# Reshaping a minibinder against a nicotinate-nucleotide adenylyltransferase

The binder covered a surface of helices and loops on a probable nicotinate-nucleotide adenylyltransferase from Actinomycetota, where aromatic rings lay among threonines and charged side chains.

Target sequence: MRRGIVGGTFDPPHLAHLVVGETAYRQMGLDVVTFIPAGAPWQKLARSVSDADDRWNMTLCAVDGVDYFVADDREVRRDGWSYTIDTLEELPGDDLVLILGADAASRLATWERAKDVLEAATIAVVPRPGTEKRLVEDSLSDADLVWLDAPLLDISGSELRRRARAGASVRFLVREAVWRYIEEHRIYD

Starting minibinder, 90 residues: SLLDFIKEKFKELGYASKLELYSEALEKVAEEIKEFVDEEEPKFDDLDALIKKAQKVVKALLVDLQQPREIVAAIMEIVPEAVKYYLKNR

The predicted pose of the binder on its target:
Amino acid sequence: MRRGIVGGTFDPPHLAHLVVGETAYRQMGLDVVTFIPAGAPWQKLARSVSDADDRWNMTLCAVDGVDYFVADDREVRRDGWSYTIDTLEELPGDDLVLILGADAASRLATWERAKDVLEAATIAVVPRPGTEKRLVEDSLSDADLVWLDAPLLDISGSELRRRARAGASVRFLVREAVWRYIEEHRIYD
Amino acid sequence: SLLDFIKEKFKELGYASKLELYSEALEKVAEEIKEFVDEEEPKFDDLDALIKKAQKVVKALLVDLQQPREIVAAIMEIVPEAVKYYLKNR
Repeated sequence: MRRGIVGGTFDPPHLAHLVVGETAYRQMGLDVVTFIPAGAPWQKLARSVSDADDRWNMTLCAVDGVDYFVADDREVRRDGWSYTIDTLEELPGDDLVLILGADAASRLATWERAKDVLEAATIAVVPRPGTEKRLVEDSLSDADLVWLDAPLLDISGSELRRRARAGASVRFLVREAVWRYIEEHRIYD
Repeated sequence: SLLDFIKEKFKELGYASKLELYSEALEKVAEEIKEFVDEEEPKFDDLDALIKKAQKVVKALLVDLQQPREIVAAIMEIVPEAVKYYLKNR
């Protein structure tokens, strides 16, 4: 099975996450795209971040009804911090594709057990403004690297949280079910 | 200059040869310490409590950046002096 992995805080999960997953699914011939919300994001210690249960439930809402999208709660169930290599090692037997923004990919060579990450997964990269494609390629010159042709959506979780707390709507920047969850549970009041 | 202080401590811990490789991570650590201390210092009565929280925040940042456990441990030794340095020199 060829499995894509999309990690993130998902506070909230938004259309940019879904578009990246869809793009990887189609362009790399994936069987499934797995969305894995982070368990203990650093923002929760420094700033307000939604509870792990709410981020998990919003992730479920975000992927609902898409047959080839699944959510996985293994990182939110962990007590503590998650290294990507630990998550990849828990998925033996699949052909793994780790999906990253170009900024994260440009630093991958410095990651905990970076060689093991590169052996465990193909790296699919989403272009980002401000990060040169050449920089990523030079830093990972021996890696199994694939560039995704995705539309650039200027949507970020931090901006969505800022807008919601300021009383602005995030409807249509997230899926309808995610928006309804946010409103019903007053996540960003 | 907080960044220069952190880089010097990183070298003193034996990581001079890795300074360029982790330069960007050290920059993010310096920025996080500045932002954390500027926002949170008025809320703490005890310097040790402020430092302990700063260490937790910086550790979480470094793990989010997937930085190796050895590097995280080294930076955790630097954070207390980095916070003190910043408080004295801002």

The binder's second helix ran past target R107, T110, W42 and R47, while its third lay against target L45, W81 and Y83. The following loop and the start of the fourth helix met target Y83, T84 and the stretch from T110 to E112.

All structures and outcomes described here were computed, not measured. Each step modified the working design, meaning the best one so far. Residues belong to the binder unless labelled as the target's.

## Step 1: E39W + P68Y + R69Y

E39W + P68Y + R69Y came out far behind the start in the prediction. E39 had formed a salt bridge with target R47, P68 had rested against target T110, W111 and E112, and R69 had paired with target D86 and E112. Aromatic rings removed both charges and may have crowded the loop, but the variant had no reliable pose to confirm this.

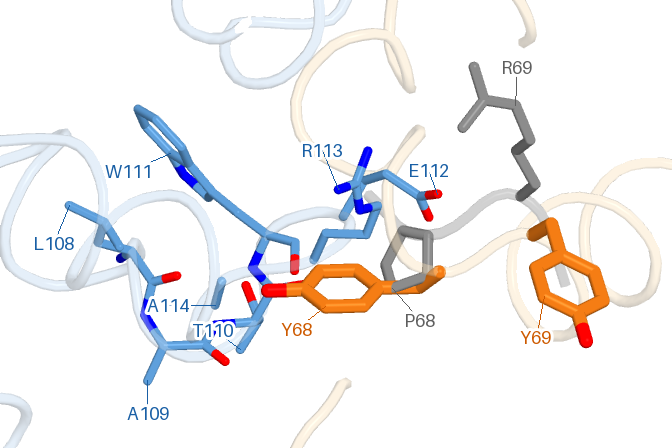
P68Y and R69Y overlaid on the earlier pose near target T110, W111 and E112, with old side chains gray, new ones orange and target residues blue. Only one of the repeated predictions is pictured each time, with dashes for its possible hydrogen bonds; a bond that most other predictions lack is treated as absent in the text.

## Step 2: V63F + Q66A

V63F + Q66A was predicted to impair binding severely. On the third helix, V63 had touched target W81 and Y83, while Q66 in the loop had hydrogen-bonded to target T84. Alanine cannot make side-chain hydrogen bonds, and phenylalanine needs more room than valine. Either could explain why the binder could not be placed with confidence.

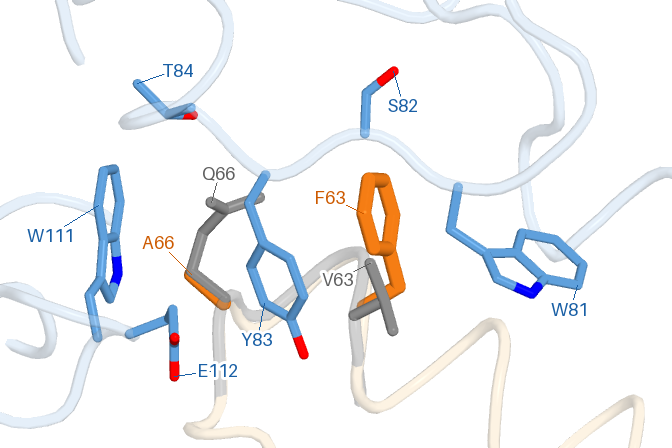
V63F and Q66A on the earlier pose, beside target W81, Y83 and T84.

## Step 3: E32W + E39A + Q67N

The prediction put E32W + E39A + Q67N behind the start. E32 had lain against target W42, E39 had paired with target R47, and Q67 had hydrogen-bonded to target T110. Lost charge or the shorter reach of asparagine may have mattered, although the new arrangement was uncertain.

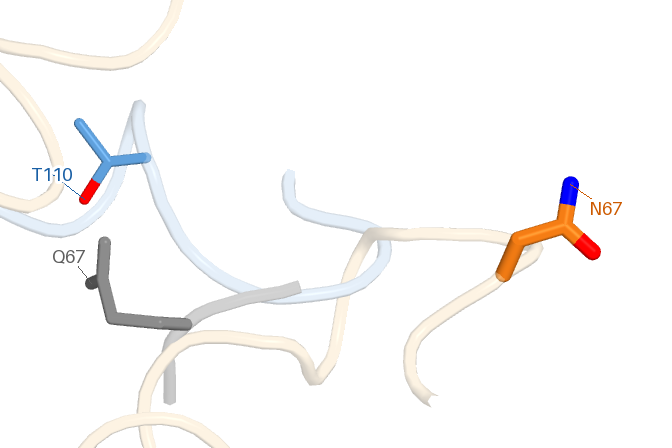
Q67N on the earlier pose, next to target T110.

## Step 4: K53D + A60F + Q66W

With K53D + A60F + Q66W, predicted binding fell sharply. K53 had bonded to the backbone of target L45, A60 had sat against target W42 and W81, and Q66 had nestled among target Y83, T84 and W111. No dependable pose emerged; large rings plausibly fitted poorly where alanine and glutamine had been.

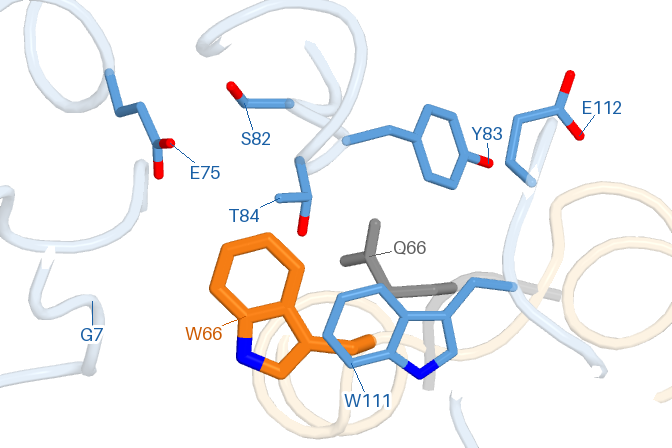
Q66W among target Y83, T84 and W111.

## Step 5: E24A + K28D + K56E

E24A + K28D + K56E came out ahead in the prediction and became the working design. The salt bridge to target R107 moved one turn along the second helix, from E24 to D28. Replacing a lysine near that arginine with an acid probably improved the charge match. Position 56 lost its faint contact with target L45, and no substitution could be credited alone.

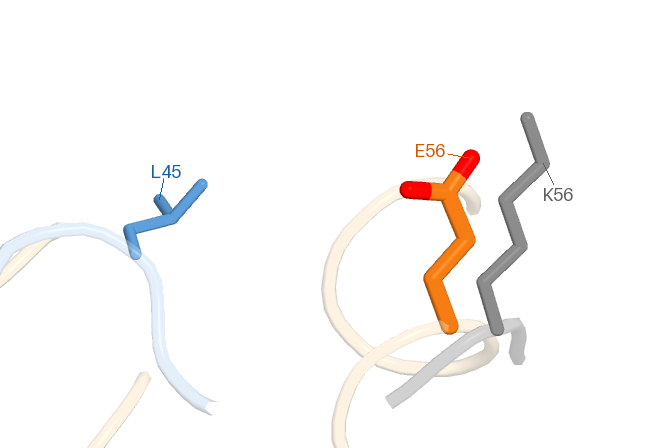
K56E near target L45.

## Step 6: E39R + K53R + Q66M

A large predicted loss followed E39R + K53R + Q66M. In the working design, E39 had grazed target A46, K53 had leaned on target L45, and Q66 had bonded to target T84. Methionine resembles glutamine in size but lacks its amide, a possible cause that the uncertain pose left unconfirmed.

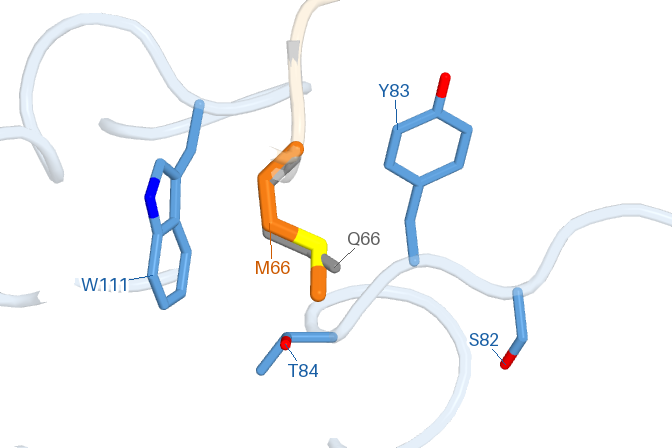
Q66M beside target Y83, T84 and W111.

## Step 7: E56L + P68E

E56L + P68E was predicted to impair binding. L56 reached target L45, and E68 gained a salt bridge to target R107 and a hydrogen bond to target T110. However, the binder shifted, separating D28 from target R107 and V63 from target W81 and Y83. The new contacts apparently did not repay those losses.

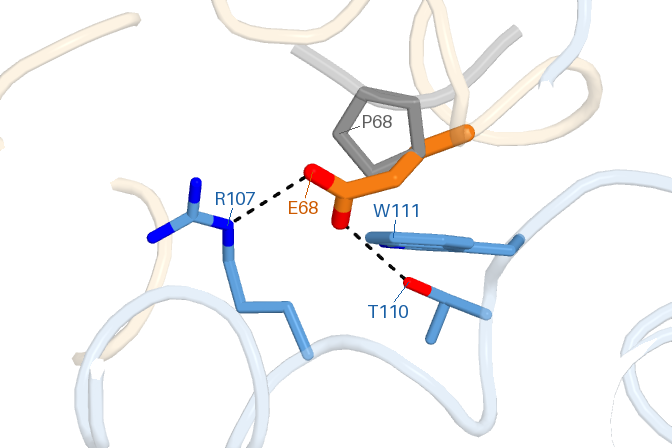
P68E near target R107, T110 and W111, with the old binder laid onto the new pose.

## Step 8: K53R + K59E

K53R + K59E was predicted to improve binding, and both third-helix substitutions were carried forward. E59 lay against target W81 as the lysine had, while R53 only brushed target L45. A60 lost contact with target W42, and R69 lost its salt bridges to target D86 and E112. These contacts did not explain the gain.

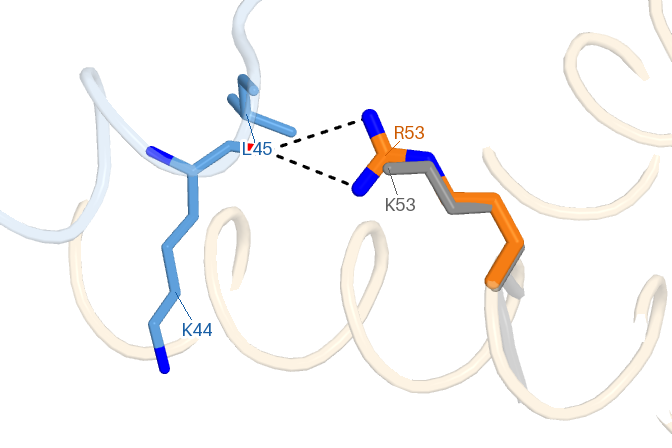
K53R beside target K44 and L45.

## Step 9: Y22N + D64H + Q67F

Y22N + D64H + Q67F fell behind the working design in the prediction. N22 no longer reached target T110, and F67 touched that threonine without glutamine's hydrogen bond. These losses may have outweighed the new contacts of H64 and L61 with target W42 and the return of R69's salt bridges.

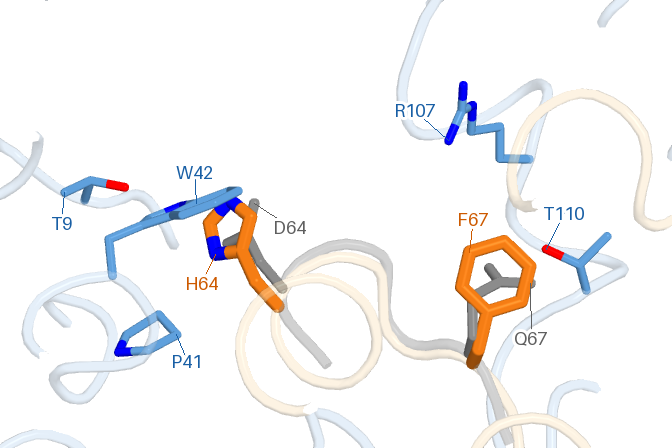
Q67F and D64H with target W42, R107 and T110.

## Step 10: A25Q + Q66T + P68M

The prediction placed A25Q + Q66T + P68M far behind. A25 had skimmed target R107, Q66 had bonded to target T84, and P68 had rested on target W111 and E112. Threonine may have been too short to replace the amide, but without a trustworthy pose the cause stayed open.

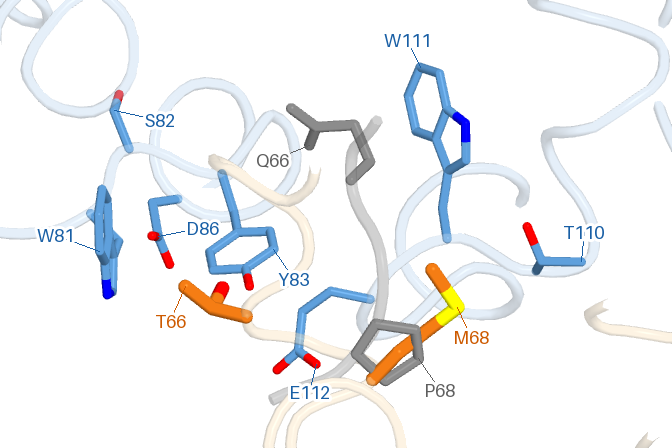
Q66T and P68M on the earlier pose, near target Y83, W111 and E112.

## Step 11: S17A + Q66N

S17A + Q66N came out behind in the prediction. Position 17 made no lasting target contact in either form. N66 preserved glutamine's contacts, but Q67 lost its hydrogen bond to target T110, and P68 left target W111 and E112. The shorter amide may have displaced its loop neighbours, at a cost that contacts regained by A60 and R69 did not offset.

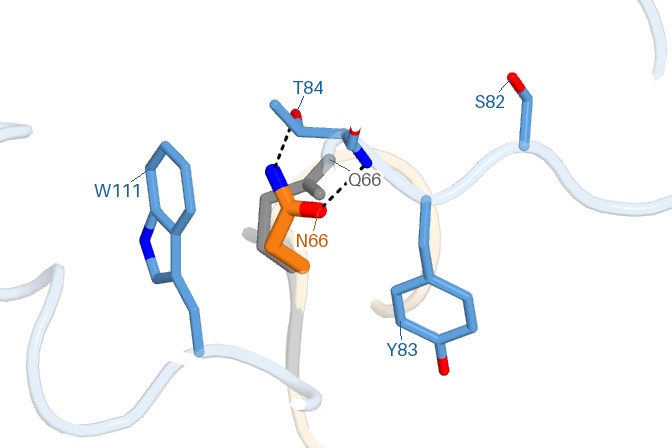
Q66N beside target Y83, T84 and W111.

## Step 12: Q66N + Q67V + P68A

Q66N + Q67V + P68A was predicted to improve binding greatly and became the working design. N66 still bonded to target T84 and E112, and V67 kept the backbone bond to target Y83 while giving up the bond to target T110. A68, which has the backbone NH that proline lacks, bonded to the backbone of target T110. The backbone of L65 also engaged target W111, L21 met target A109, and E56 met target L45.

Q66N had also appeared in step 11, so its effect probably depended on its neighbours.

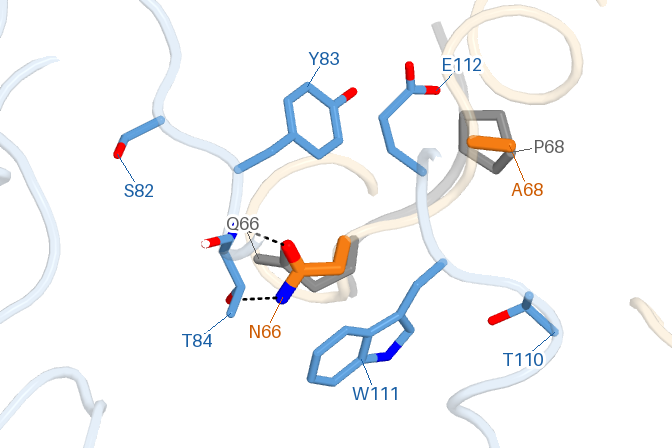
Q66N and P68A with target T84, T110, W111 and E112.

## Step 13: R53H + E56T + L65D

Predicted binding was much poorer with R53H + E56T + L65D. H53 and T56 still touched target L45, but arginine's hydrogen bond to that residue's backbone disappeared, as did the backbone bond from position 65 to target W111. E32 also parted from target R47, and D64 stopped resting on target W42, suggesting a wider loosening.

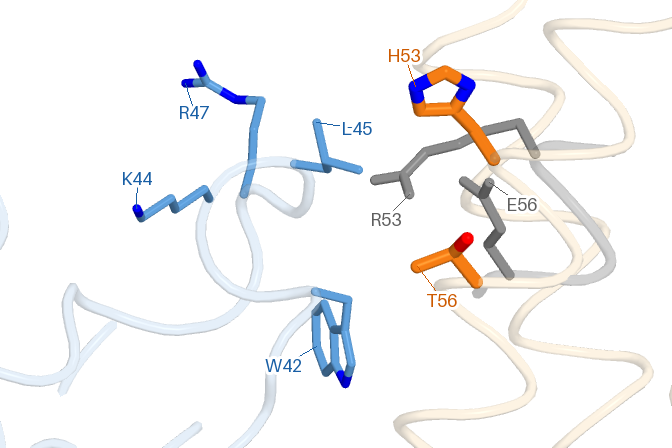
R53H and E56T near target W42, L45 and R47.

## Step 14: P42E + A49E

P42E + A49E left the prediction about level and was not kept. These positions, on the second and third helices, had no persistent target contact before or after, which probably explained why the added charges mattered little.

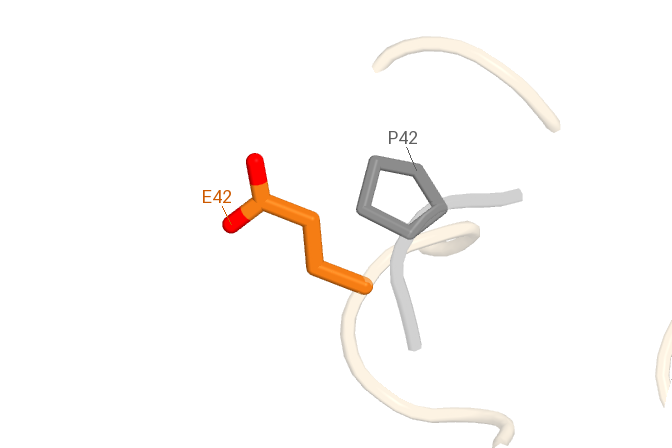
P42E, with no target residue close enough to draw.

## Step 15: E56M + D64F + L65W

E56M + D64F + L65W was predicted to impair binding heavily. M56 left target L45, F64 traded a hydrogen bond with target W42 for contact with target T9, and W65 lost the backbone bond to target W111. The binder shifted and D28 separated from target R107, perhaps because the original pose could not accommodate the larger rings.

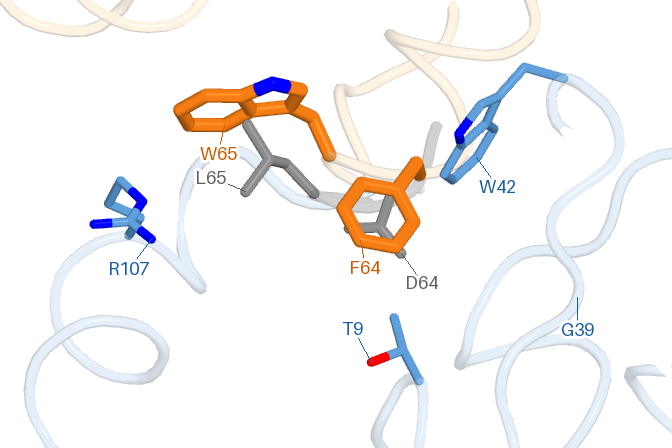
D64F and L65W with target T9, W42 and R107.

## Step 16: E59Q + R69N

In the prediction, E59Q + R69N came out behind. Q59 stayed against target W81, and N69 hydrogen-bonded to target Y83 and E112 but, being neutral, lost the salt bridge. That bridge had seemed dispensable in step 8, so other losses may have contributed: E32, R53 and L65 gave up their bonds to target R47, L45 and W111, respectively.

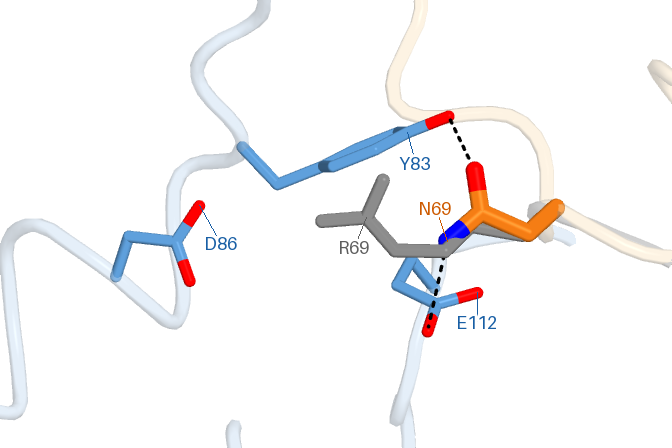
R69N beside target Y83, D86 and E112.

## Step 17: S17A + P42E

S17A + P42E made no appreciable difference to predicted binding and was not adopted. Neither second-helix position held a steady target contact before or after. Elsewhere, F36 met target A46 while D64 eased away from target W42, changes that may have balanced out.

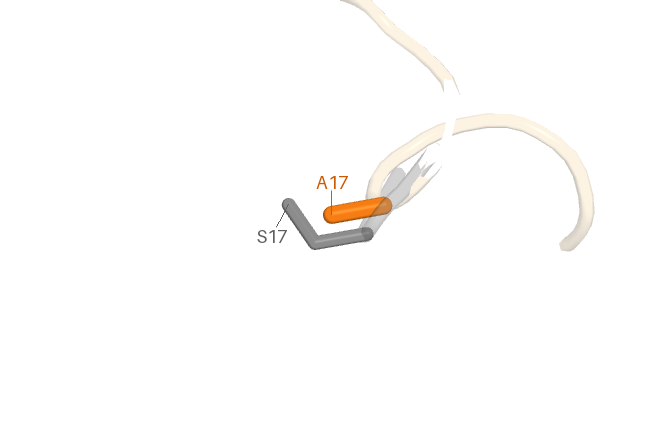
S17A, with no target residue near enough to show.

## What the predictions favor

The best design was the one from step 12, far ahead of the start in predicted binding and with a confidently modelled interface. It carried E24A + K28D + K53R + K56E + K59E + Q66N + Q67V + P68A.

Final sequence: SLLDFIKEKFKELGYASKLELYSAALEDVAEEIKEFVDEEEPKFDDLDALIKRAQEVVEALLVDLNVAREIVAAIMEIVPEAVKYYLKNR

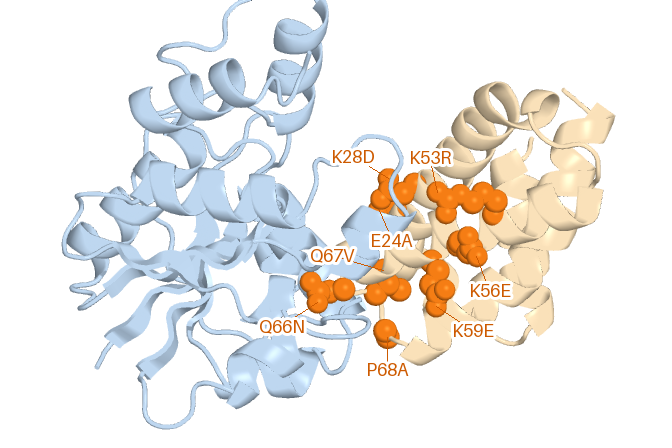
The final complex, with the target pale blue, the binder pale orange and side chains that differ from the start as orange spheres.

The predictions favor a compact loop at positions 66 to 68, with an amide bonding to target T84 and a backbone able to meet target Y83, T110 and E112. Asparagine, valine and alanine did this best as a set. Beside them, L65 supplied a backbone bond to target W111, and R69 a long, positive side chain against target Y83 and E112.

Along the helices, the favored design set acids at 28, 32 and 39 opposite target R107 and R47, and small nonpolar residues at 60 and 63 against target W81. R53 and E56 met target L45, D64 bonded to target W42, and L21 and Y22 covered target T110.

The predictions argue against removing the amide at 66, or adding aromatic bulk to the loop and the adjoining end of the third helix. Since those substitutions came in combinations, these remain inferences. Changes away from the interface did little, and new contacts did not ensure a better prediction when established ones were lost.